The target is Diazepam-binding inhibitor-like 5 from Rattus norvegicus.

Target sequence: MSQVEFEMACASLKQLKGPLSDQEKLLVYSFYKQATQGDCNIPVPPATDVKAKAKWEAWMVNKGMSKMDAMRIYIAKVEELKKNETC

Starting antibody Fv, numbered sequentially along each chain: VH: EVQLVQSGAEVKKPGASVKVSCKASGYTSIFQRIHWVRQAPGQGLEWIGGILTVAGYTKYRQKFQGRVTMTADTSTSTVYMELSSLRSEDTAVYYCARGNIMAVKGSGLWALAVWGQGTLVTVSS VL: DVQVTQSPSSLSASVGDRVTITCRSSQSLINSNGHNDLSWYLHKPGKAPQLLIYEGSTLQSGVPDRFSGSGSGTDFTLTISSLQPEDFATYYCMQFKNYILTFGQGTKVEIK

The predicted pose of the binder on its target:
């Protein structure tokens, strides 16, 4: 799995026309962060910032996953999202 | 809060398979990390493997590779562990456990703070 | 694979004794955030394991403060400052690295 394939998936995601669900957004975000930054390394956001806390938790759950595995999952999910739009 | 409820005890013959369920109640999230741990009589705790439910991403201890399969049904908040080609040494209590997020320190998911009640699997001829 | 070894395998002690259990890892357990991915558990027959200490030294909510954890990297210690009747159990350390969990072989604490 190459860095080029991952970067192409990132670009493809930006070109999707329909809105992603909140869960789809969190999923792609969490694997993107794990793929690019590794394990979550920031403190928990304030509970009053519901969106930031949800993003933090989605990233945090991936702890221990290799960057390569995160890239593979991200690429696969973006391809699934692209396929759903071509219909 | 979160509780883990496991399926009931099983009695199996050598060579059979067993599938144990673990249902999370009181909270429904696709972002869960569930681990399976067993204890055979007179033995210590042994990690079998774990699953990230949202992606079905699994890691298994090498000893169990090829005999264990973990799956998740996010719509019912249930995780399954299937162990095949059972032997008498697979007789054990099987636990599911959830990694907890330790919010202040950012590393709680691998700390197993929530445990199921255990499922006794007996393998006898 | 990370290997984790506890010492001793068993010990006999009296109520009120100070008990020390060690856990040694074949690799450093310091994660990318500078925290130790090592936790301690108590296990009694017929009950699910109970988390005592996580991140090497952080006490889990609801666990009495007679339990403490220390150490870093490869060498960790669980200390029970004054043993109580409910503390006779088997204790395990557990490490986390690369999505793999490994328990130590356990330390059985018995009544002297």
């Amino acid at each position: 799995m190459s860095q080029v394939e991952f970067e192409m998936a990132c670009a493809s995601l930006k070109q999707l026309k329909g809105p992603l669900s909140d869960q789809e957004k969190l999923l792609v975000y969490s694997f993107y962060k794990q793929a690019t930054q590794g394990d979550c390394n920031i403190p928990v956001p304030p509970a009053t910032d519901v969106k930031a806390k949800a993003k933090w938790e989605a990233w945090m759950v991936n702890k221990g996953m290799s960057k390569m595995d995160a890239m593979r999952i991200y690429i696969a999910k973006v391809e699934e999202l692209k396929k759903n739009e071509t219909c | 809060e979160v509780q883990l409820v496991q399926s009931g005890a099983e009695v199996k013959k050598p060579g059979a398979s067993v599938k144990v369920s673990c249902k999370a109640s009181g909270y429904t999230s696709i972002f869960q990390r569930i681990h399976w741990v067993r204890q055979a009589p007179g033995q210590g705790l042994e990690w079998i493997g774990g699953i990230l439910t949202v992606a079905g991403y699994t890691k298994y201890r090498q000893k169990f590779q090829g005999r264990v399969t973990m799956t998740a049904d996010t719509s019912t908040s249930t995780v399954y562990m299937e162990l095949s080609s059972l032997r008498s040494e697979d007789t054990a209590v099987y636990y599911c456990a959830r990694g907890n997020i330790m919010a202040v320190k950012g590393s709680g998911l691998w700390a197993l703070a929530v445990w199921g009640q255990g499922t006794l699997v007996t393998v006898s001829s | 694979d990370v290997q984790v070894t506890q010492s001793p395998s068993s010990l006999s002690a009296s109520v009120g004794d100070r008990v020390t259990i060690t856990c040694r890892s074949s690799q450093s357990l310091i994660n990318s955030n500078g925290h130790n991915d090592l936790s301690w558990y108590l296990h009694k027959p017929g009950k699910a394991p109970q988390l005592l200490i996580y991140e090497g030294s952080t006490l889990q909510s609801g666990v009495p403060d007679r339990f403490s954890g220390s150490g870093s990297g490869t060498d960790f210690t669980l200390t029970i400052s004054s043993l109580q009747p409910e503390d006779f159990a088997t204790y395990y350390c557990m490490q986390f690295k690369n999505y793999i969990l490994t328990f130590g072989q356990g330390t059985k604490v018995e009544i002297k």

Every structure and effect described here comes from a computer prediction of the interface, not from measurement.

## Step 1

What do heavy-chain A103Y/L109V/W110L and light-chain F96S do? A103 grazes target V44, L109 rests on target V61, and W110 and F96 meet target K63, with F96 also covering target G64.

Predicted binding is much stronger. Y103 packs against target V44, K53 and W56 and hydrogen-bonds to E57, while V109 and S96 give up contact. The tyrosine's reach plausibly helps, though its effect is not isolated. This becomes the best design so far, the base and comparison for each step until it is displaced.

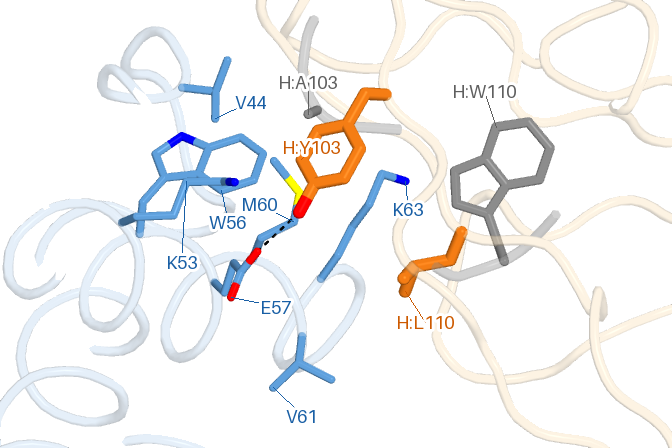
Heavy-chain A103Y/W110L near target V44, K53, W56, E57 and K63, with old side chains gray, new ones orange and target residues blue. In every panel, a dashed line is a polar contact in that particular model; the discussion ignores those that don't recur across predictions.

## Step 2

How do heavy-chain S107G and light-chain S32I fare? S107 brushes target V44, W56 and M60, and S32 brushes target D39.

The prediction is about level, so neither is kept. I32 settles against target D39 and N41, perhaps offset by losses elsewhere.

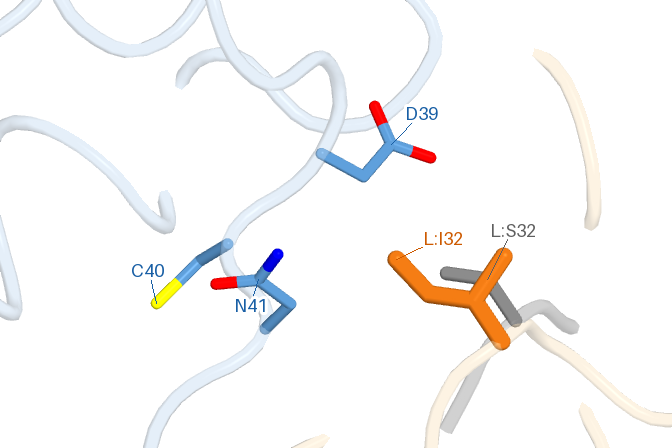
Light-chain S32I beside target D39, C40 and N41.

## Step 3

What follows from heavy-chain F31M/A55W/G106F and light-chain N98Y? Heavy-chain F31 contacts target L26, L27 and A58, and A55 contacts target F31 and I73. G106 shares a backbone hydrogen bond with target V44, and N98 skims target G64.

The variant comes out behind in the prediction. W55 reaches target L27, F31 and V61, but heavy-chain M31, L52 and V54 lose contacts there, suggesting that tryptophan crowds its neighbors.

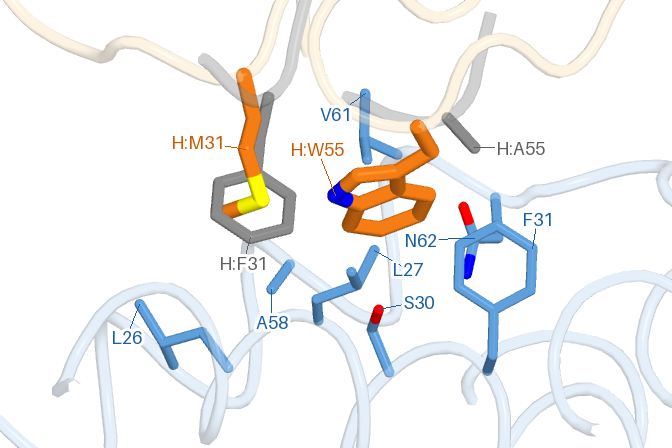
Heavy-chain F31M/A55W among target L26, L27, F31 and V61.

## Step 4

What about heavy-chain R33F/A55F? R33 hydrogen-bonds to the backbone of target V61 and K63, while A55 sits against target F31 and I73.

This is a far poorer predicted binder, with no reliable placement on the target. Phenylalanine cannot supply arginine's hydrogen bonds, and bulk at position 55 may also interfere.

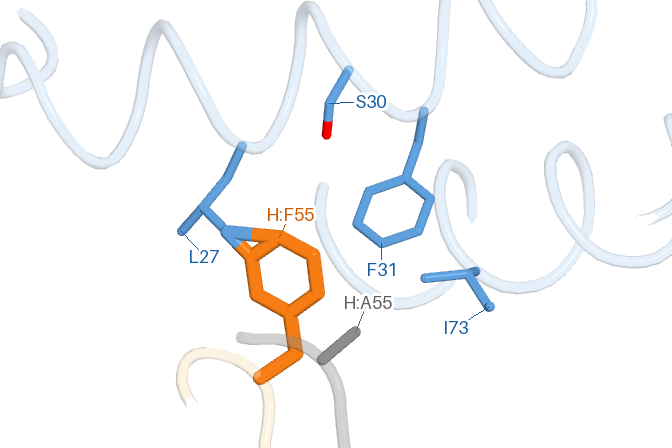
Heavy-chain A55F with target L27, S30, F31 and I73.

## Step 5

Does heavy-chain R33E/G108M change the picture? R33 holds the target backbone, and G108 lightly touches target W56 and M60.

Predicted binding is much weaker, and the pose is again uncertain. Glutamate probably suits backbone carbonyls poorly, being negative and unable to donate hydrogen bonds.

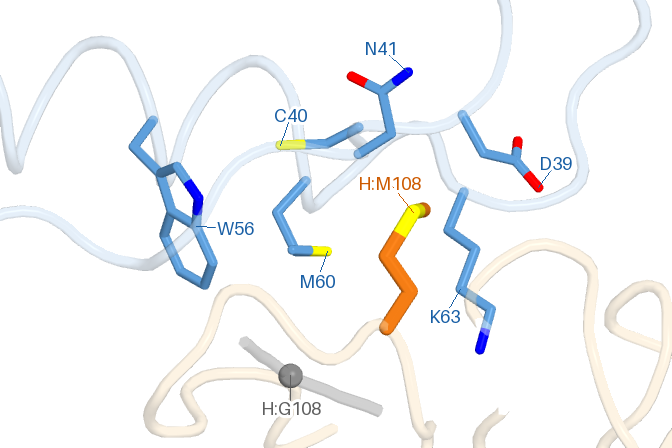
Heavy-chain G108M near target W56, M60 and K63.

## Step 6

What happens with heavy-chain I30S/Y103K/L110W and light-chain N33K? I30 meets target Q23, Y103 the patch around target W56, and L110 target K63. N33 hydrogen-bonds to the backbone of target C40.

The design falls far behind in the prediction. K103 loses the tyrosine's contacts and approaches target K53, so charge repulsion may contribute.

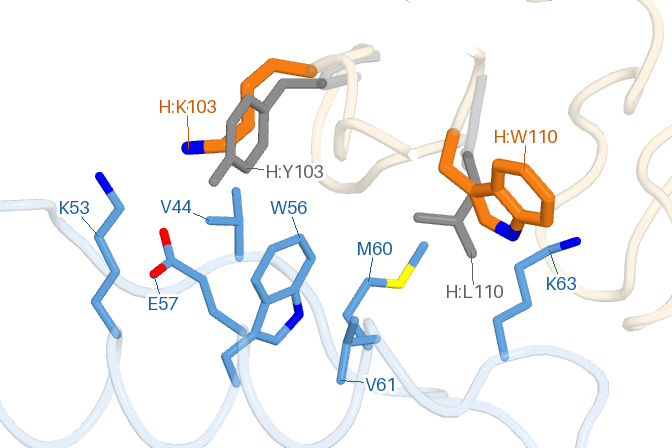
Heavy-chain Y103K/L110W with target K53, W56, E57 and K63.

## Step 7

Where do heavy-chain F31L/G106M and light-chain S32K/N98Y lead? Heavy-chain F31 lies on target L26, L27 and A58, and G106 bonds to target V44. The light-chain pair skim target D39 and G64.

Predicted binding is far weaker. L31 keeps the same partners, but the pose shifts and heavy-chain L52 and A55 lose packing. The contacts do not reveal which replacement is responsible.

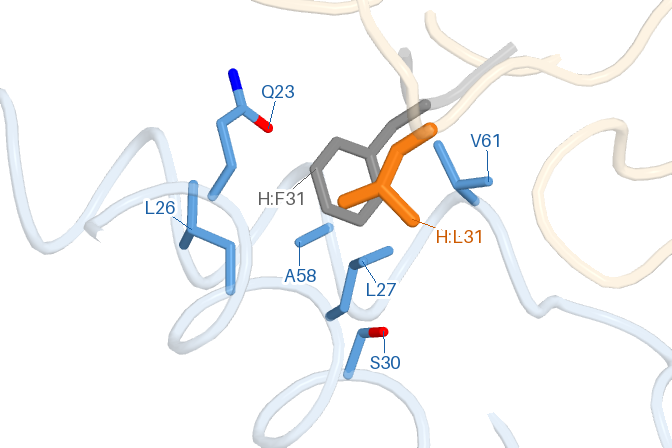
Heavy-chain F31L beside target L26, L27 and A58.

## Step 8

How does heavy-chain L52I/Y57W/I101Y/S107I compare? L52 contacts target F31 and V61, Y57 hydrogen-bonds to target D69, I101 covers target W56, E57 and M60, and S107 makes only glancing contact.

It is a much poorer predicted binder. Y101 adds a hydrogen bond to target E57, but W57 loses the bond to target D69 and I52 packs loosely. Disturbed CDR-H2 contacts may outweigh the gain.

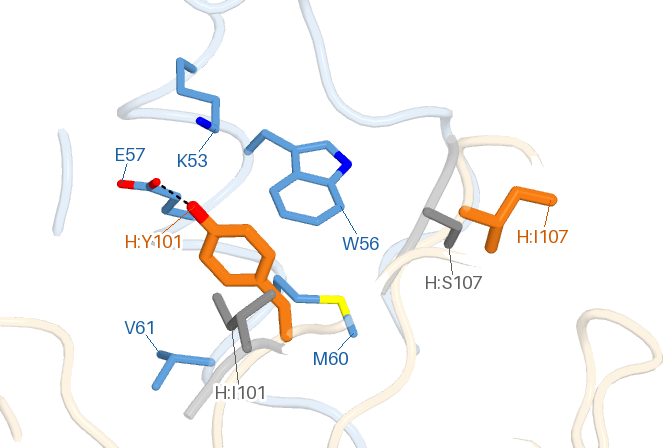
Heavy-chain I101Y/S107I near target K53, W56, E57 and M60.

## Step 9

Does light-chain S96G/N98G matter? The old residues just reach target K63 and G64, respectively.

Predicted binding hardly changes, and neither is retained. G96 gains a backbone hydrogen bond to target K63. Both side chains seem dispensable.

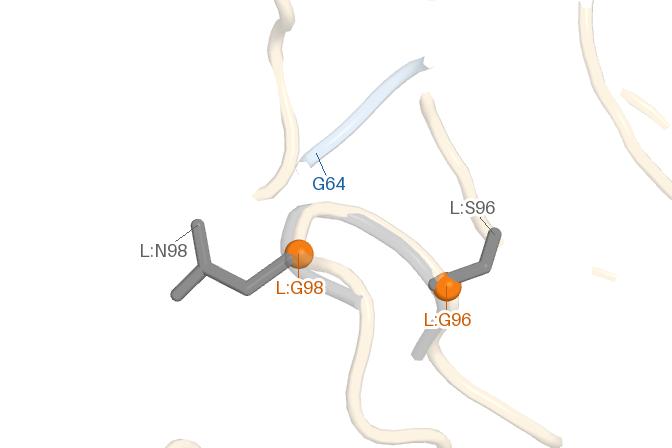
Light-chain S96G/N98G beside target G64.

## Step 10

What if heavy-chain S107G joins light-chain N31D? S107 brushes target V44, W56 and M60, and N31 leans on target K63.

The pair comes out slightly ahead in the prediction, giving a new best design so far. D31 forms a salt bridge with target K63, as light-chain D37 already does. That charge pairing is the likelier cause, since S107G brings no evident gain in step 2.

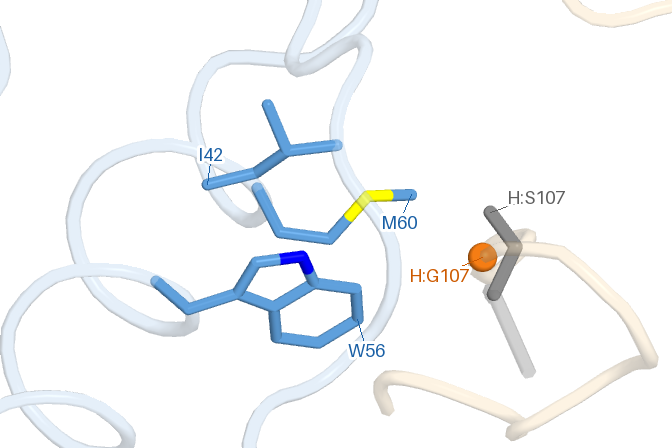
Heavy-chain S107G near target I42, W56 and M60.

## Step 11

What comes of heavy-chain I101R/G108W and light-chain N33L/Y99Q? I101 covers target W56, E57 and M60, with G108 at that patch's edge. N33 bonds to target C40, and Y99 lies over target G64 and M65.

Predicted binding is much weaker. W108 gains contacts around target M60, but the other three abandon their former partners. Losing those interactions probably costs more than the tryptophan adds.

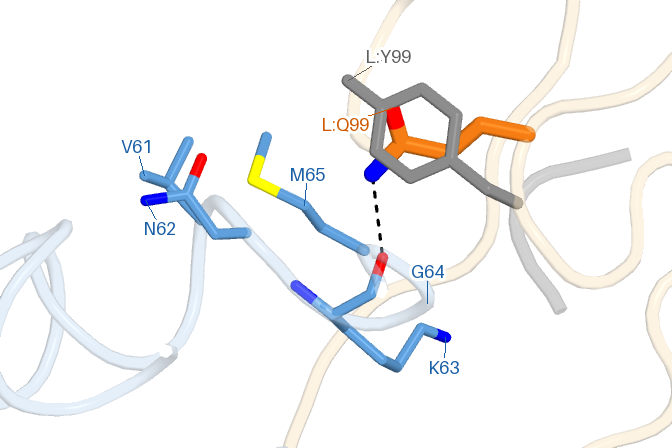
Light-chain Y99Q with target K63, G64 and M65.

## Step 12

How do heavy-chain I30Y/I101K and light-chain D37Q/N98T perform? I30 touches target Q23, and I101 the target W56 patch. D37 pairs with target K63, and N98 skims target G64.

They land far behind in the prediction. K101 retains little contact, Q37 lacks the salt bridge, and heavy-chain R33 loses its bonds to the target backbone. Lost nonpolar packing and charge pairing may both contribute.

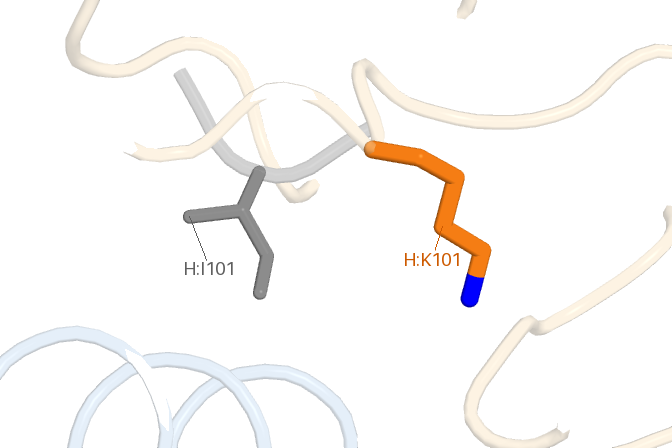
Heavy-chain I101K, with the old binder laid onto the new pose and no target residue close enough to draw.

## Step 13

What does light-chain S32I/Y99W do? S32 grazes target D39, and Y99 covers target G64 and M65.

The prediction stays about even, and neither is adopted. I32 makes little contact and W99 keeps the tyrosine's partners, so either ring appears to fit.

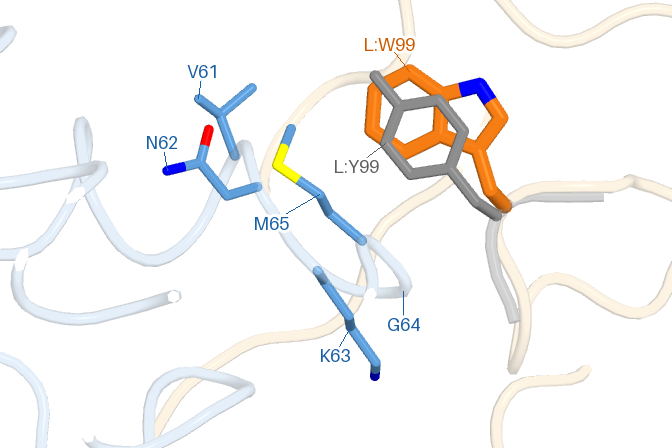
Light-chain Y99W near target K63, G64 and M65.

## Step 14

And heavy-chain Y103F/V109W? Y103 contacts target V44, K53 and W56 and hydrogen-bonds to E57, while V109 brushes target M60 and K63.

The result is a far poorer predicted binder. F103 loses the bond and most packing, while W109 moves onto target W56 and M60. The missing hydroxyl could matter, but so could tryptophan displacing heavy-chain I101 and F103 from target W56.

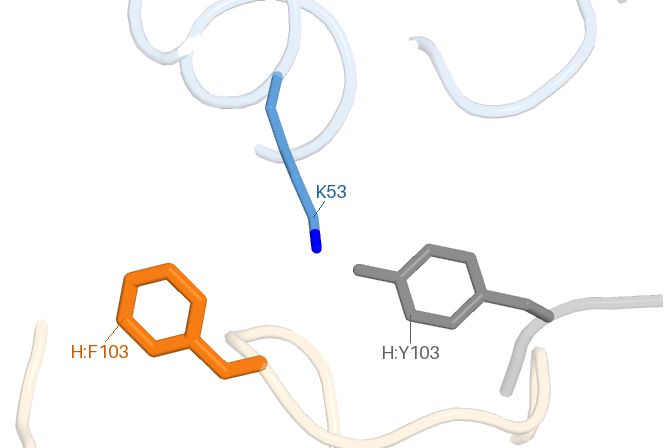
Heavy-chain Y103F near target K53, with the old binder laid onto the new pose.

## Step 15

Does light-chain N98G/Y99W make a difference? N98 skims target G64, and Y99 rests on target G64 and M65.

Predicted binding is similar, probably because both positions keep their contacts. Neither replacement is carried forward.

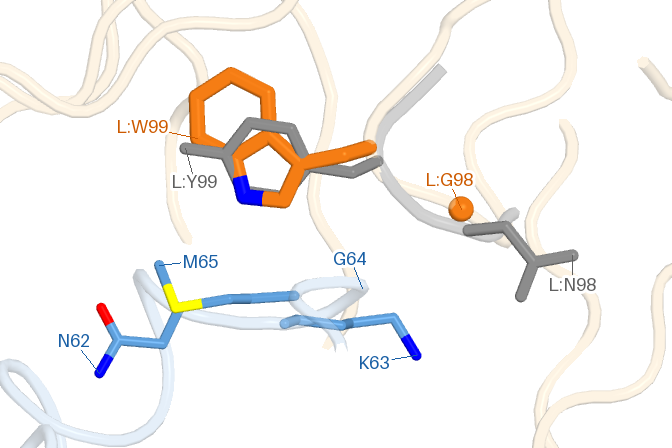
Light-chain N98G/Y99W beside target G64 and M65.

## Step 16

What about heavy-chain Q32S with light-chain Y99W? Q32 has no lasting target contact, whereas Y99 covers target G64 and M65.

The prediction is roughly a tie, and the pair is set aside. S32 just reaches target V61. Heavy-chain K59 loses its salt bridge to target D69, apparently at little cost.

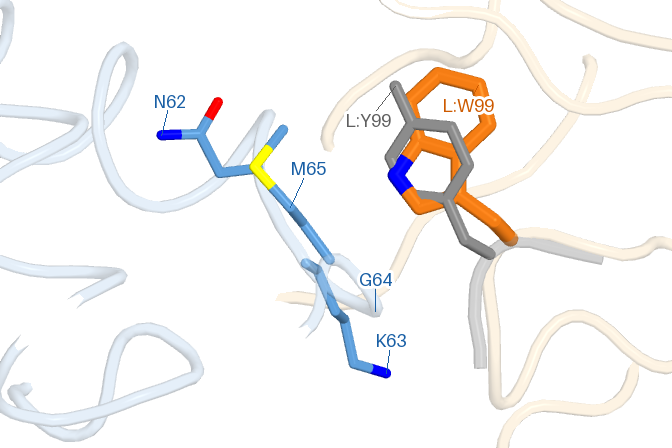
Light-chain Y99W with target N62, K63, G64 and M65.

## Step 17

How do heavy-chain Q32S/G99L and light-chain S32I/Y99W combine? Neither heavy-chain residue steadily touches the target. Light-chain S32 grazes target D39, and Y99 covers target G64 and M65.

Predicted binding is slightly stronger, and all four enter the best design so far. Light-chain I32 packs against target N41, and heavy-chain L110 gains target M60. G99L, the only replacement not already tried, makes no steady contact, so any contribution is presumably indirect.

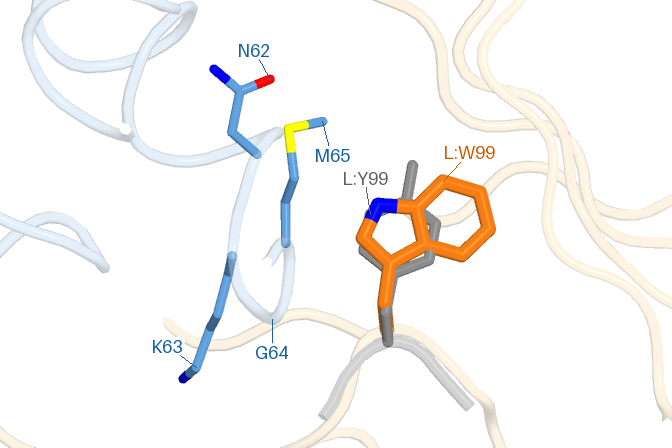
Light-chain Y99W alongside target K63, G64 and M65.

## Step 18

What results from heavy-chain I101L/Y103L and light-chain I32V/S96Q? I101 and Y103 share the target W56 patch, I32 meets target N41, and S96 brushes target K63.

Predicted binding holds about steady, and none is kept. L101 preserves its partners, while L103 retains only target W56. Nonpolar contact there may matter more than the hydrogen bond to target E57.

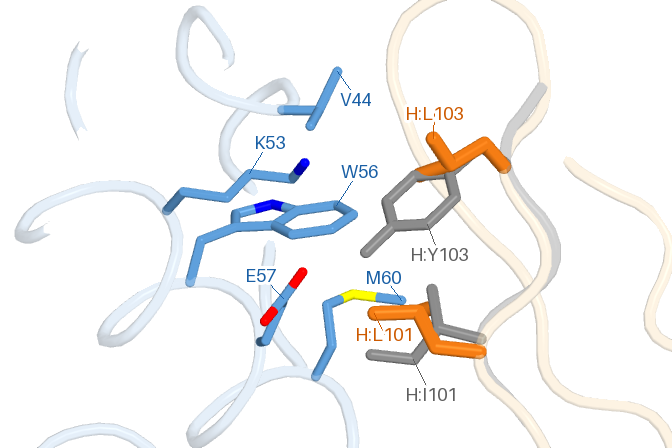
Heavy-chain I101L/Y103L among target V44, K53, W56, E57 and M60.

## Step 19

What effect do heavy-chain G106K and light-chain I32R have? G106 skims target P43 and V44, and I32 lies against target N41.

The variant is a comparable predicted binder and is not adopted. R32 hydrogen-bonds to the backbone of target Q37 and D39, while K106 makes little contact. These seemingly peripheral positions may have room for long, charged side chains.

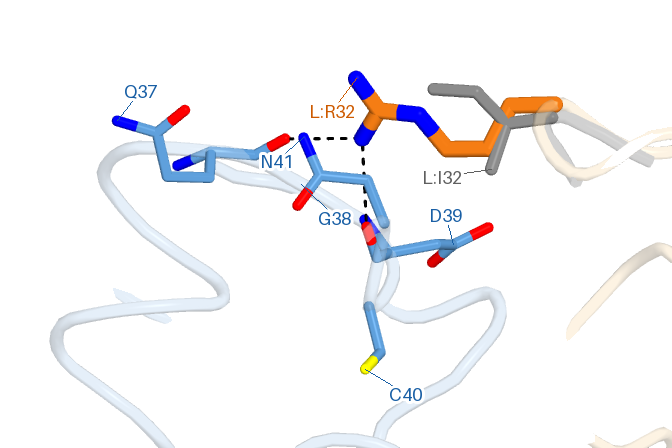
Light-chain I32R near target Q37, D39 and N41.

## What the predictions favor

The best design overall carries heavy-chain Q32S/G99L/A103Y/S107G/L109V/W110L and light-chain N31D/S32I/F96S/Y99W. Its predicted binding is far stronger than the starting design's, and its interface is modelled with confidence.

Final sequence: VH: EVQLVQSGAEVKKPGASVKVSCKASGYTSIFSRIHWVRQAPGQGLEWIGGILTVAGYTKYRQKFQGRVTMTADTSTSTVYMELSSLRSEDTAVYYCARLNIMYVKGGGVLALAVWGQGTLVTVSS VL: DVQVTQSPSSLSASVGDRVTITCRSSQSLIDINGHNDLSWYLHKPGKAPQLLIYEGSTLQSGVPDRFSGSGSGTDFTLTISSLQPEDFATYYCMQSKNWILTFGQGTKVEIK

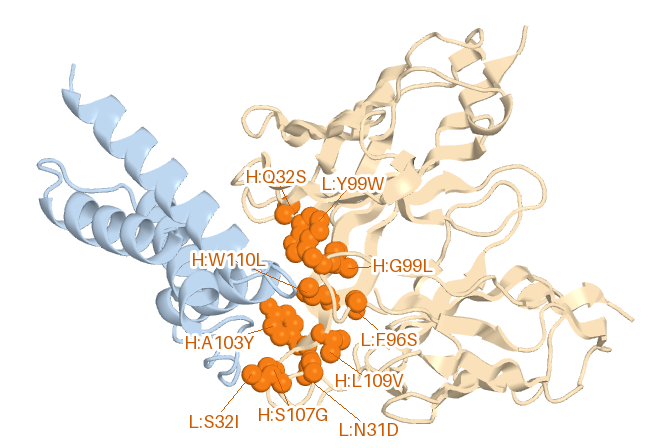
The whole final complex, with the target pale blue, the binder pale orange and side chains that differ from the start as orange spheres.

The predictions favor nonpolar packing on the target's helices. Heavy-chain F31, L52, V54 and a small A55 cover the surface around target L27, F31 and V61. Target W56 suits isoleucine or leucine at heavy-chain 101, with tyrosine or leucine at 103.

They also favor specific polar partners: heavy-chain R33 for the backbone of target V61 and K63, heavy-chain Y57 for target D69, and light-chain D31 and D37 for the charge on target K63. Nearby, tyrosine or tryptophan at light-chain 99 covers target G64 and M65.

Replacements come in groups, so individual warnings are inferences. Still, the predictions argue against replacing heavy-chain R33 or light-chain D37, placing positive charge at heavy-chain 101 or 103, and putting large aromatic side chains at heavy-chain 55 or 109.